The target was the IolC protein from the Terrabacteria group.

Target sequence: MTAVALPDIADLDRAVDDLTDALIATTDAAETSTDGSWYIESTVEELRAALAEVASRGRAVGVPASLLAGTSRAWQAGQVELIQISGQITDNLISWLAIHPEKAA

Starting minibinder sequence: MRERAEEFAREFFRGSAEEARARFRRRGRGGEEDLREVLRFLREKKRKDERLIRELLPPEEREEALRRLERQARAGEENVRKIFELRRLLRR

The predicted pose of the binder on its target:
């Protein structure tokens, strides 16, 4: 029954979809210089924003801040580190949902 | 020549990222078939990026750039698999 998703979970789900789109767009660039100049700055900014929104919506559904802490470093992270932060946040959310099944739709 | 090559690559990657966003924003919240399509896209883009690196960079920079691309592509594919699992859990 997908129609029974709670509003806060639906918001998190949308934030995760946005993170998915940003991750896909960011992953396809090669780094070929000292500062990663071959990535697109707008995709990096979008990935940072998507991570912040996932953190905001995760807090709203009760995810402990410690599981979302990587997002505070996203503002200084380059492209590869942002992808790694995204992976860690995703792992943390998977683990959290596994022990909190009542939070999913 | 190197400055021109870097400028061209920067413009090329911008277009590719915009194309990826348009393609996958419209696909919605698919399951395993969407995951396979995304992975196929990322692998195709990796091959295109490899070709560009070999064409545009001098030999002494090429090997490191290819190693960076491999690390990024591997991390990205792993992330995409995980995030599709997260989406499935959120919707169960």

Every structure and binding effect described here was computed, not measured.

## Mutant 1

We began with A to R at position 65 of the binder, and predicted binding improved. The alanine, in helix 3, had no steady partner, and the arginine only grazed the target's S33, so the contacts hardly explained the gain. The substitution was kept.

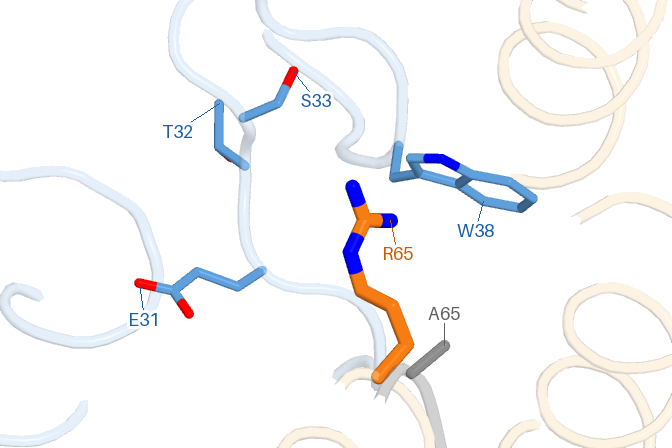
A to R at position 65, with the old side chain gray, the new one orange, and target E31, T32, S33 and W38 blue. Only one of the repeated predictions is pictured each time, with dashes for its possible hydrogen bonds; the text goes by what most predictions agree on, which may be fewer bonds.

## Mutant 2

Next came D to Y at position 49 and G to M at position 76. Predicted binding was weaker, and both were dropped. In helix 2, tyrosine removed a negative charge near the target's D28 but made only glancing contacts. In helix 3, methionine pressed against target L23 and I83. The binder shifted and its F13 left target W38 and I40, perhaps because of the added bulk.

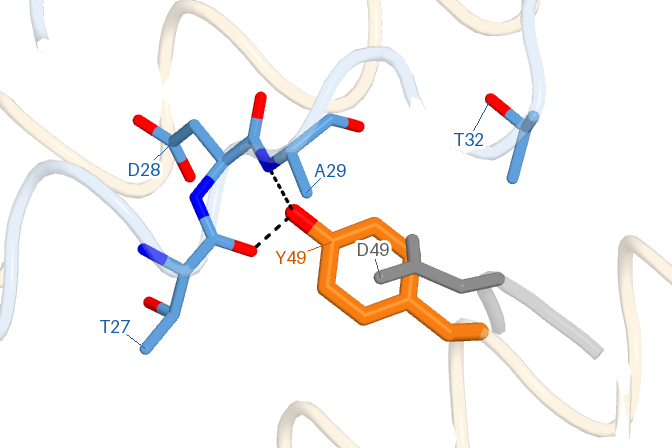
D to Y at position 49, beside target T27, D28, A29 and T32.

## Mutant 3

This mutant combined A to M at position 9, D to Q at 49, Q to N at 72 and L to I at 90. It scored above the best design so far, and all four were carried forward. Methionine stayed on the target's W38, and glutamine held target A29 without the like charge near D28. Asparagine made lighter contacts than its predecessor, while isoleucine traded target L97 for I9 and gained a backbone hydrogen bond to A105. Relieving repulsion may have helped, but no substitution could be credited alone.

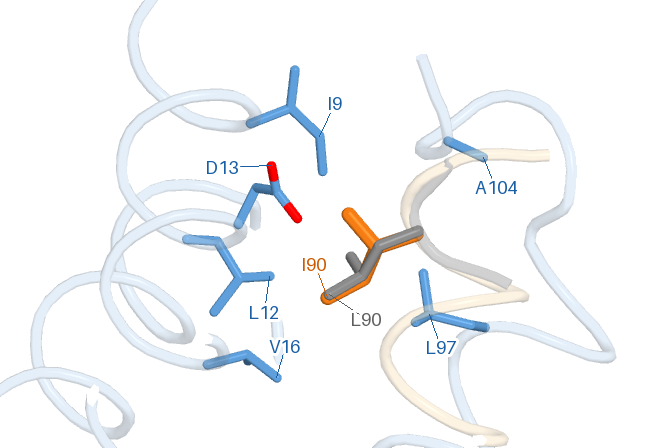
L to I at position 90, among target I9, L12, D13, V16 and L97.

## Mutant 4

G to R at position 28 and N to H at position 79 were together predicted to boost binding, and both stayed. The loop arginine merely brushed target D13 and D17. In helix 3, asparagine had hydrogen-bonded to the backbone of target I83. Histidine nestled against target L23, I83, S86 and G87, hydrogen-bonding to S86 and the G87 backbone. That fit offered a plausible explanation, though neither substitution was tested alone.

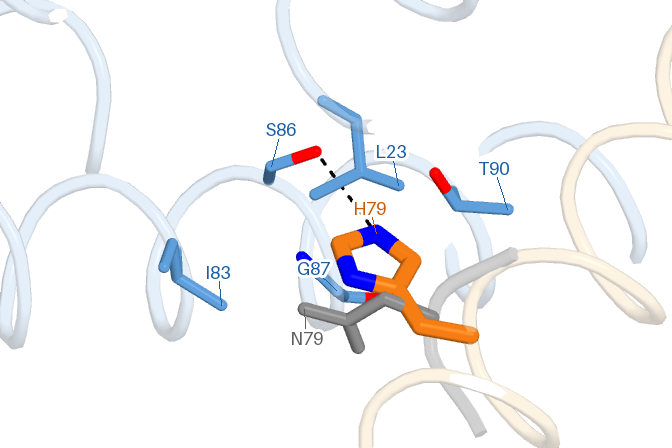
N to H at position 79, with target L23, I83, S86 and G87.

## Mutant 5

With I to Y at position 90, predicted binding was far weaker, so isoleucine remained. Tyrosine still reached the target's I9, D13 and V16, but lost L12 and the backbone bond to A105. Nearby, the binder's R92 let go of target L97 and P101. The ring was probably too large for this end of helix 3.

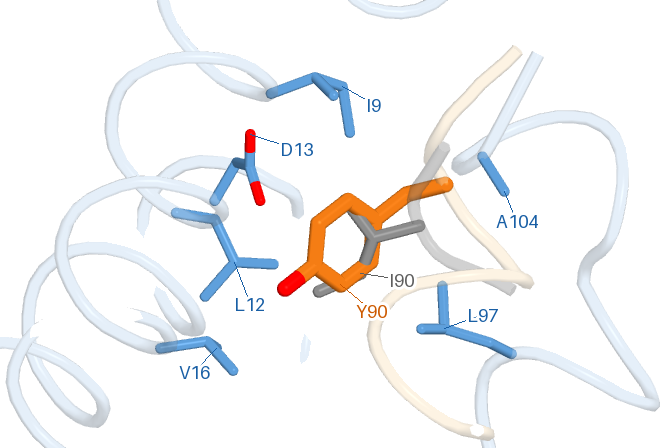
I to Y at position 90, near target I9, L12, V16 and A104.

## Mutant 6

K to V at position 82 came with I to K at position 90. Predicted binding was sharply reduced, and neither was retained. The binder could not be placed reliably, leaving its new contacts unknown. Valine could not replace lysine's salt bridge to target D91, and a charge presumably suited the target's hydrophobic I9, L12 and V16 poorly.

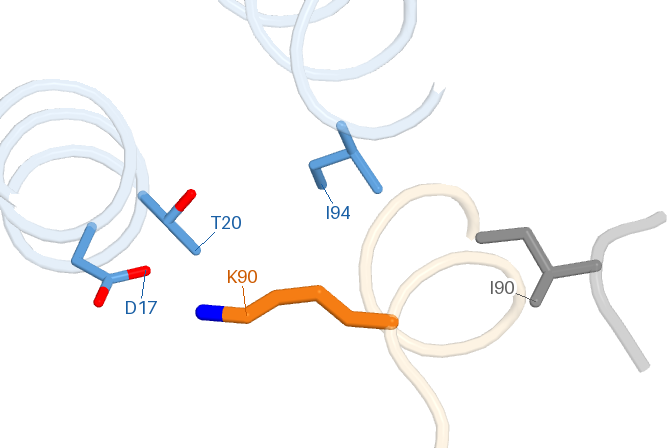
I to K at position 90, with the old binder overlaid on the new pose, near target D17, T20 and I94.

## Mutant 7

M to A at position 9 and R to A at position 65 restored two starting residues. The pair was predicted to be deleterious and was discarded. Alanine 9 still touched the target's W38. In the best design so far, however, binder R65 hydrogen-bonded to target T34 and the T32 backbone, and losing those bonds may have contributed.

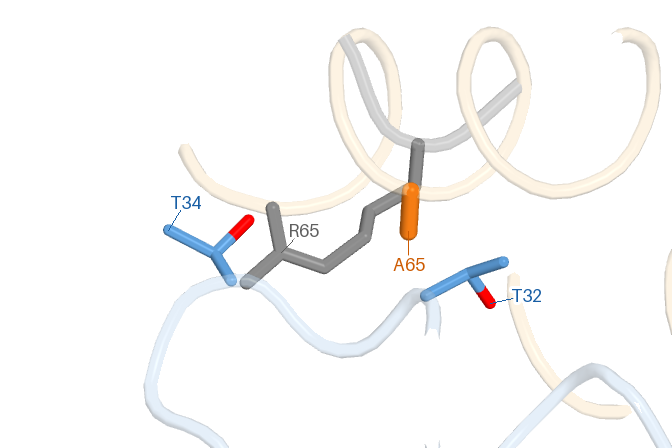
R to A at position 65, beside target T32 and T34.

## Mutant 8

R to K at position 87 left predicted binding essentially unchanged. Lysine preserved both the salt bridge to target D17 and the contact with V16, suggesting that either positive side chain could serve at this spot in helix 3. Arginine stayed in place.

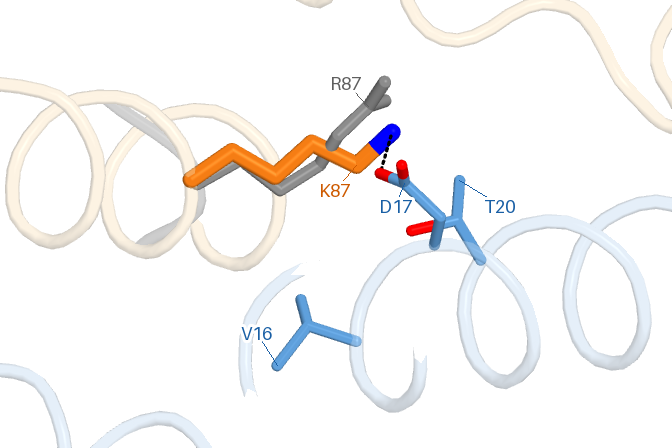
R to K at position 87, with target V16, D17 and T20.

## Mutant 9

In helix 1, A to R at position 17 was predicted to diminish binding and was not adopted. Alanine had skimmed target A25 and T43, whereas arginine rested against A25. Other contacts were reshuffled: binder K45 gained a salt bridge to target D28, while binder L69 and I83 lost target T32 and T90, respectively. No single contact clearly explained the decline.

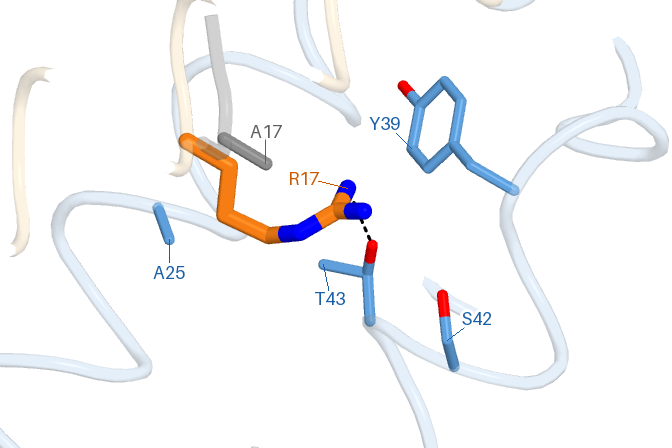
A to R at position 17, near target A25, Y39, S42 and T43.

## Mutant 10

Here the substitutions were N to R at position 72, K to S at 82, E to V at 85 and R to L at 92. The mutant scored far below the best design so far and was set aside. Arginine bonded to the backbone of target T27 and A29, and valine kept target I94. But serine reduced the salt bridge with target D91 to a hydrogen bond, and leucine lost the bond to target L97. Binder M9 and F13 also left target W38, so the losses apparently outweighed the gains.

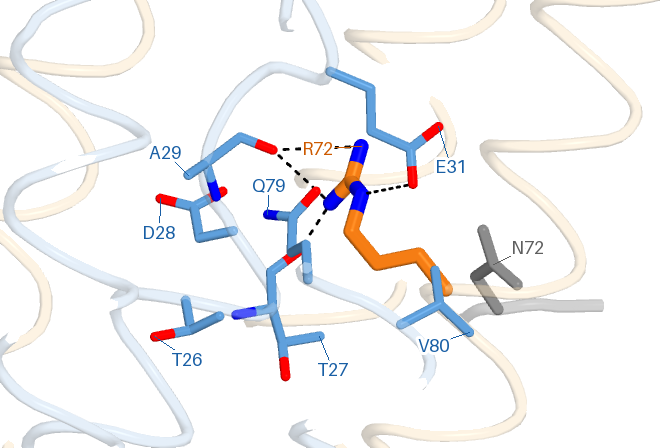
N to R at position 72, among target T27, A29, E31, Q79 and V80.

## Mutant 11

Then came M to I at position 9, H to W at 79, K to N at 82 and L to M at 86. Predicted binding was much weaker, and none was kept. No trustworthy pose emerged. The replaced residues had held the target's W38, S86, D91 and the patch around L93, so several supports may have been disturbed at once.

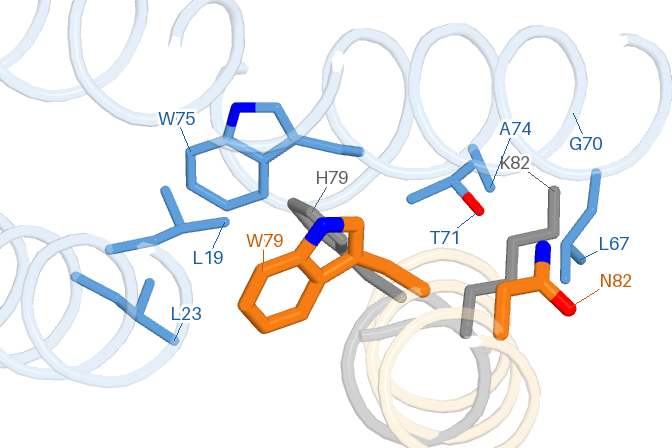
H to W at position 79 and K to N at position 82, with the old binder overlaid on the new pose, near target L19, L23, T71 and W75.

## Mutant 12

Within helix 3, R to Y at position 65, L to Y at 69, V to L at 80 and I to A at 83 were predicted to be strongly deleterious as a group, and were dropped. Tyrosine 65 still bonded to the backbone of target T32, tyrosine 69 moved to target A30, and leucine reached target I24. Alanine scarcely filled the space isoleucine had occupied against target V16, L19, T20 and T90. That gap may have encouraged the shift in pose, in which binder M9 and F13 lost target W38.

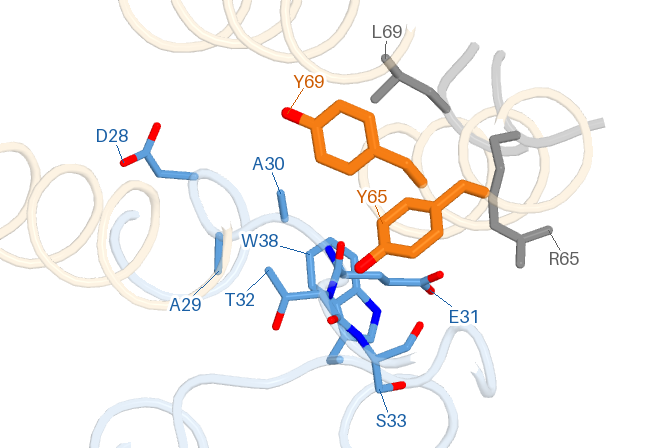
R to Y at position 65 and L to Y at position 69, near target A30, T32, S33 and W38.

## Mutant 13

This mutant carried M to L at position 9, F to H at 13, I to R at 83 and I to L at 90. Predicted binding was greatly reduced, so the design stayed as it was. The pose moved, and positions 9 and 13 both left target W38. Arginine formed salt bridges with target D13 and D17 but gave up L19 and T90, while leucine 90 lost the bond to target A105. New polar contacts seemingly could not replace the hydrophobic ones.

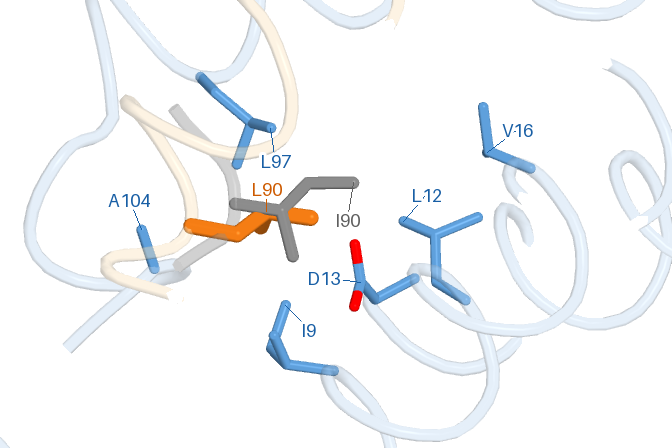
I to L at position 90, with target I9, D13, L97 and A104.

## Mutant 14

E to R at position 6, M to E at 9, H to M at 79 and I to L at 90 together scored far below the best design so far, and none went forward. Arginine removed a like charge near target D35 but found no partner, and glutamate lost target W38. Methionine lay against target S86 and G87 without histidine's hydrogen bonds. Leucine retained the bond to target A105, which made positions 9 and 79 the likelier suspects.

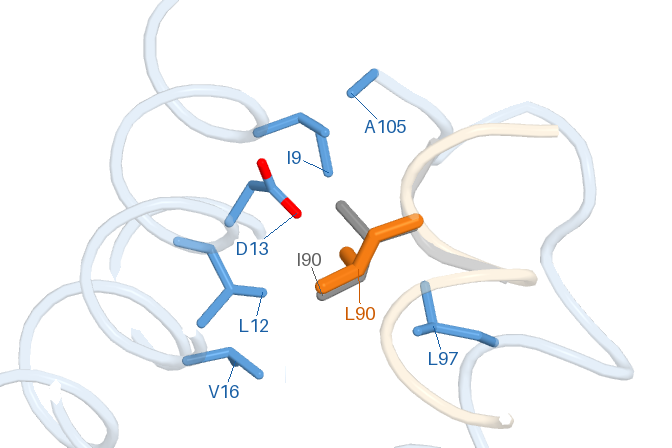
I to L at position 90, with target L12, V16, L97 and A105.

## Mutant 15

On its own, H to Y at position 79 was predicted to diminish binding severely, and histidine remained. The modelled placement was too uncertain to read contacts from. The larger ring probably could not reproduce histidine's close fit and hydrogen bonds at target S86 and G87.

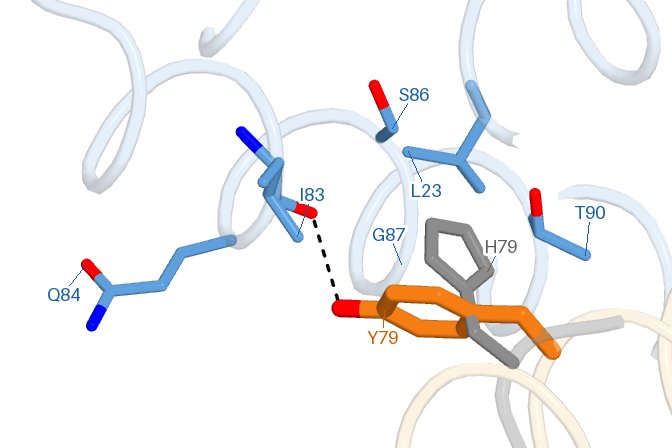
H to Y at position 79, near target L23, I83, S86 and G87.

## Mutant 16

With Q to S at position 49 and R to Q at position 92, predicted binding was reduced, and both were discarded. Binder Q49 had been hydrogen-bonding to target D28, which serine seemed too short to reach. At the binder's tip, glutamine kept target A104 but lost P101 and the bond to the L97 backbone.

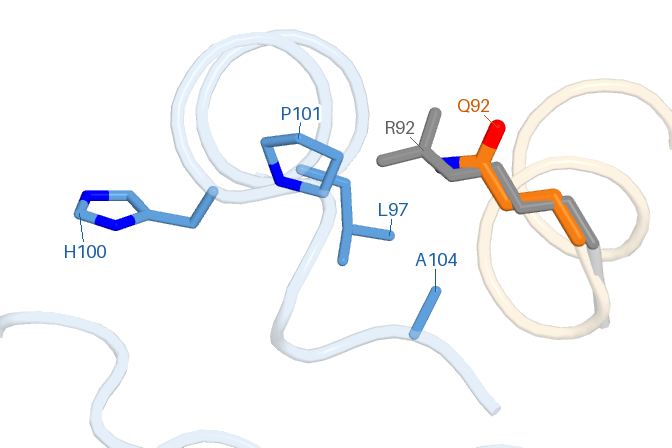
R to Q at position 92, beside target L97, H100, P101 and A104.

## Mutant 17

Pairing R to S at position 21 with Q to K at position 49 made predicted binding far weaker, so neither was adopted. Lysine gained salt bridges to target D28 and E31. Serine, though, surrendered arginine's salt bridge to target E46 and hydrogen bond to S42, and binder A20 came off target I24 and A25. Loosening helix 1 may have cost more than lysine supplied.

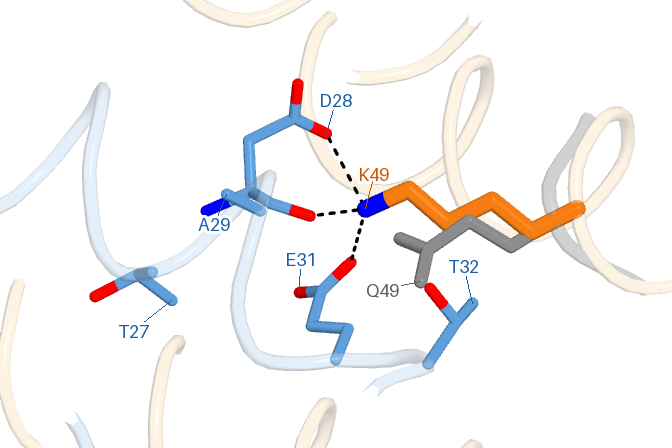
Q to K at position 49, with target D28, A29 and E31.

## Mutant 18

A to E at position 17, R to N at 28, Q to L at 49 and I to W at 83 were jointly predicted to be highly deleterious, and were rejected. Without a dependable pose, any explanation was tentative. Leucine could not make glutamine's hydrogen bond to target D28, and tryptophan may have overfilled the site between target V16, L19, T20 and T90.

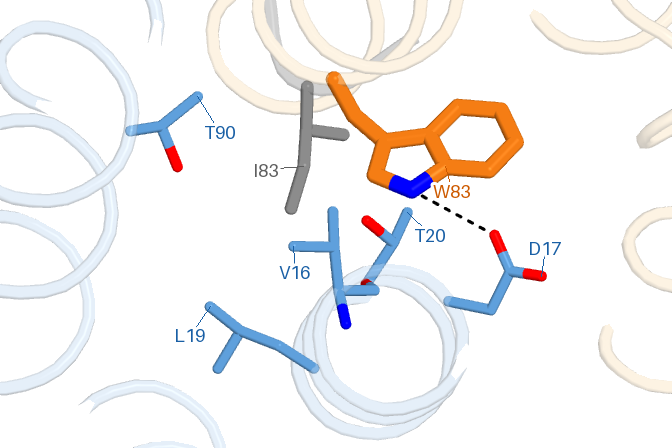
I to W at position 83, among target V16, L19, T20 and T90.

## What the predictions favored

The overall best was mutant 4, which scored far above the start and had a confidently predicted interface. It carried M9, R28, Q49, R65, N72, H79 and I90.

Final sequence: MRERAEEFMREFFRGSAEEARARFRRRRRGGEEDLREVLRFLREKKRKQERLIRELLPPEEREERLRRLERNARAGEEHVRKIFELRRLIRR

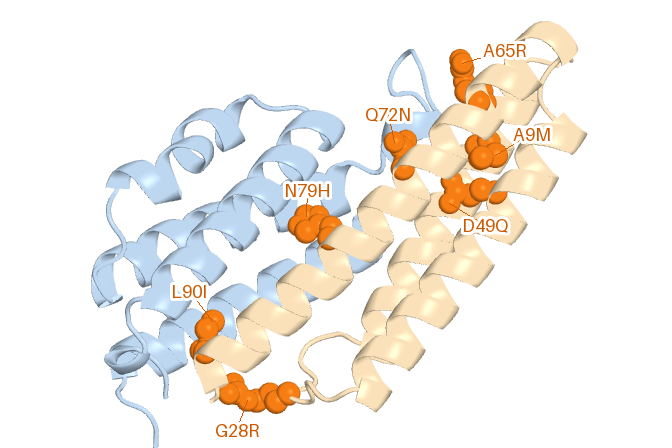
The whole final complex, with the target pale blue, the binder pale orange, and side chains that differ from the start as orange spheres.

So what did this target want? The predictions favored medium-sized hydrophobic side chains along helix 3, with binder I83, L86 and I90 covering target I9, L12, V16, L19, L93 and I94. Histidine suited position 79, where it both packed and hydrogen-bonded. Binder M9, F13 and L57 covered target W38, while binder F24, V38 and F41 surrounded target I24.

Around these patches, the favored design met acidic residues with positive ones: binder R21 with target E46, K82 with target D91, and R87 and R91 with target D17, with lysine serving about as well at 87. Long polar side chains at binder positions 49, 65 and 92 added hydrogen bonds.

The clearest thing to avoid was tyrosine at 79 or 90, followed by arginine at 17. Combined substitutions also argued, less directly, against shrinking, enlarging or charging position 83, removing the salt bridges at 21 and 82, or uncovering the target's W38.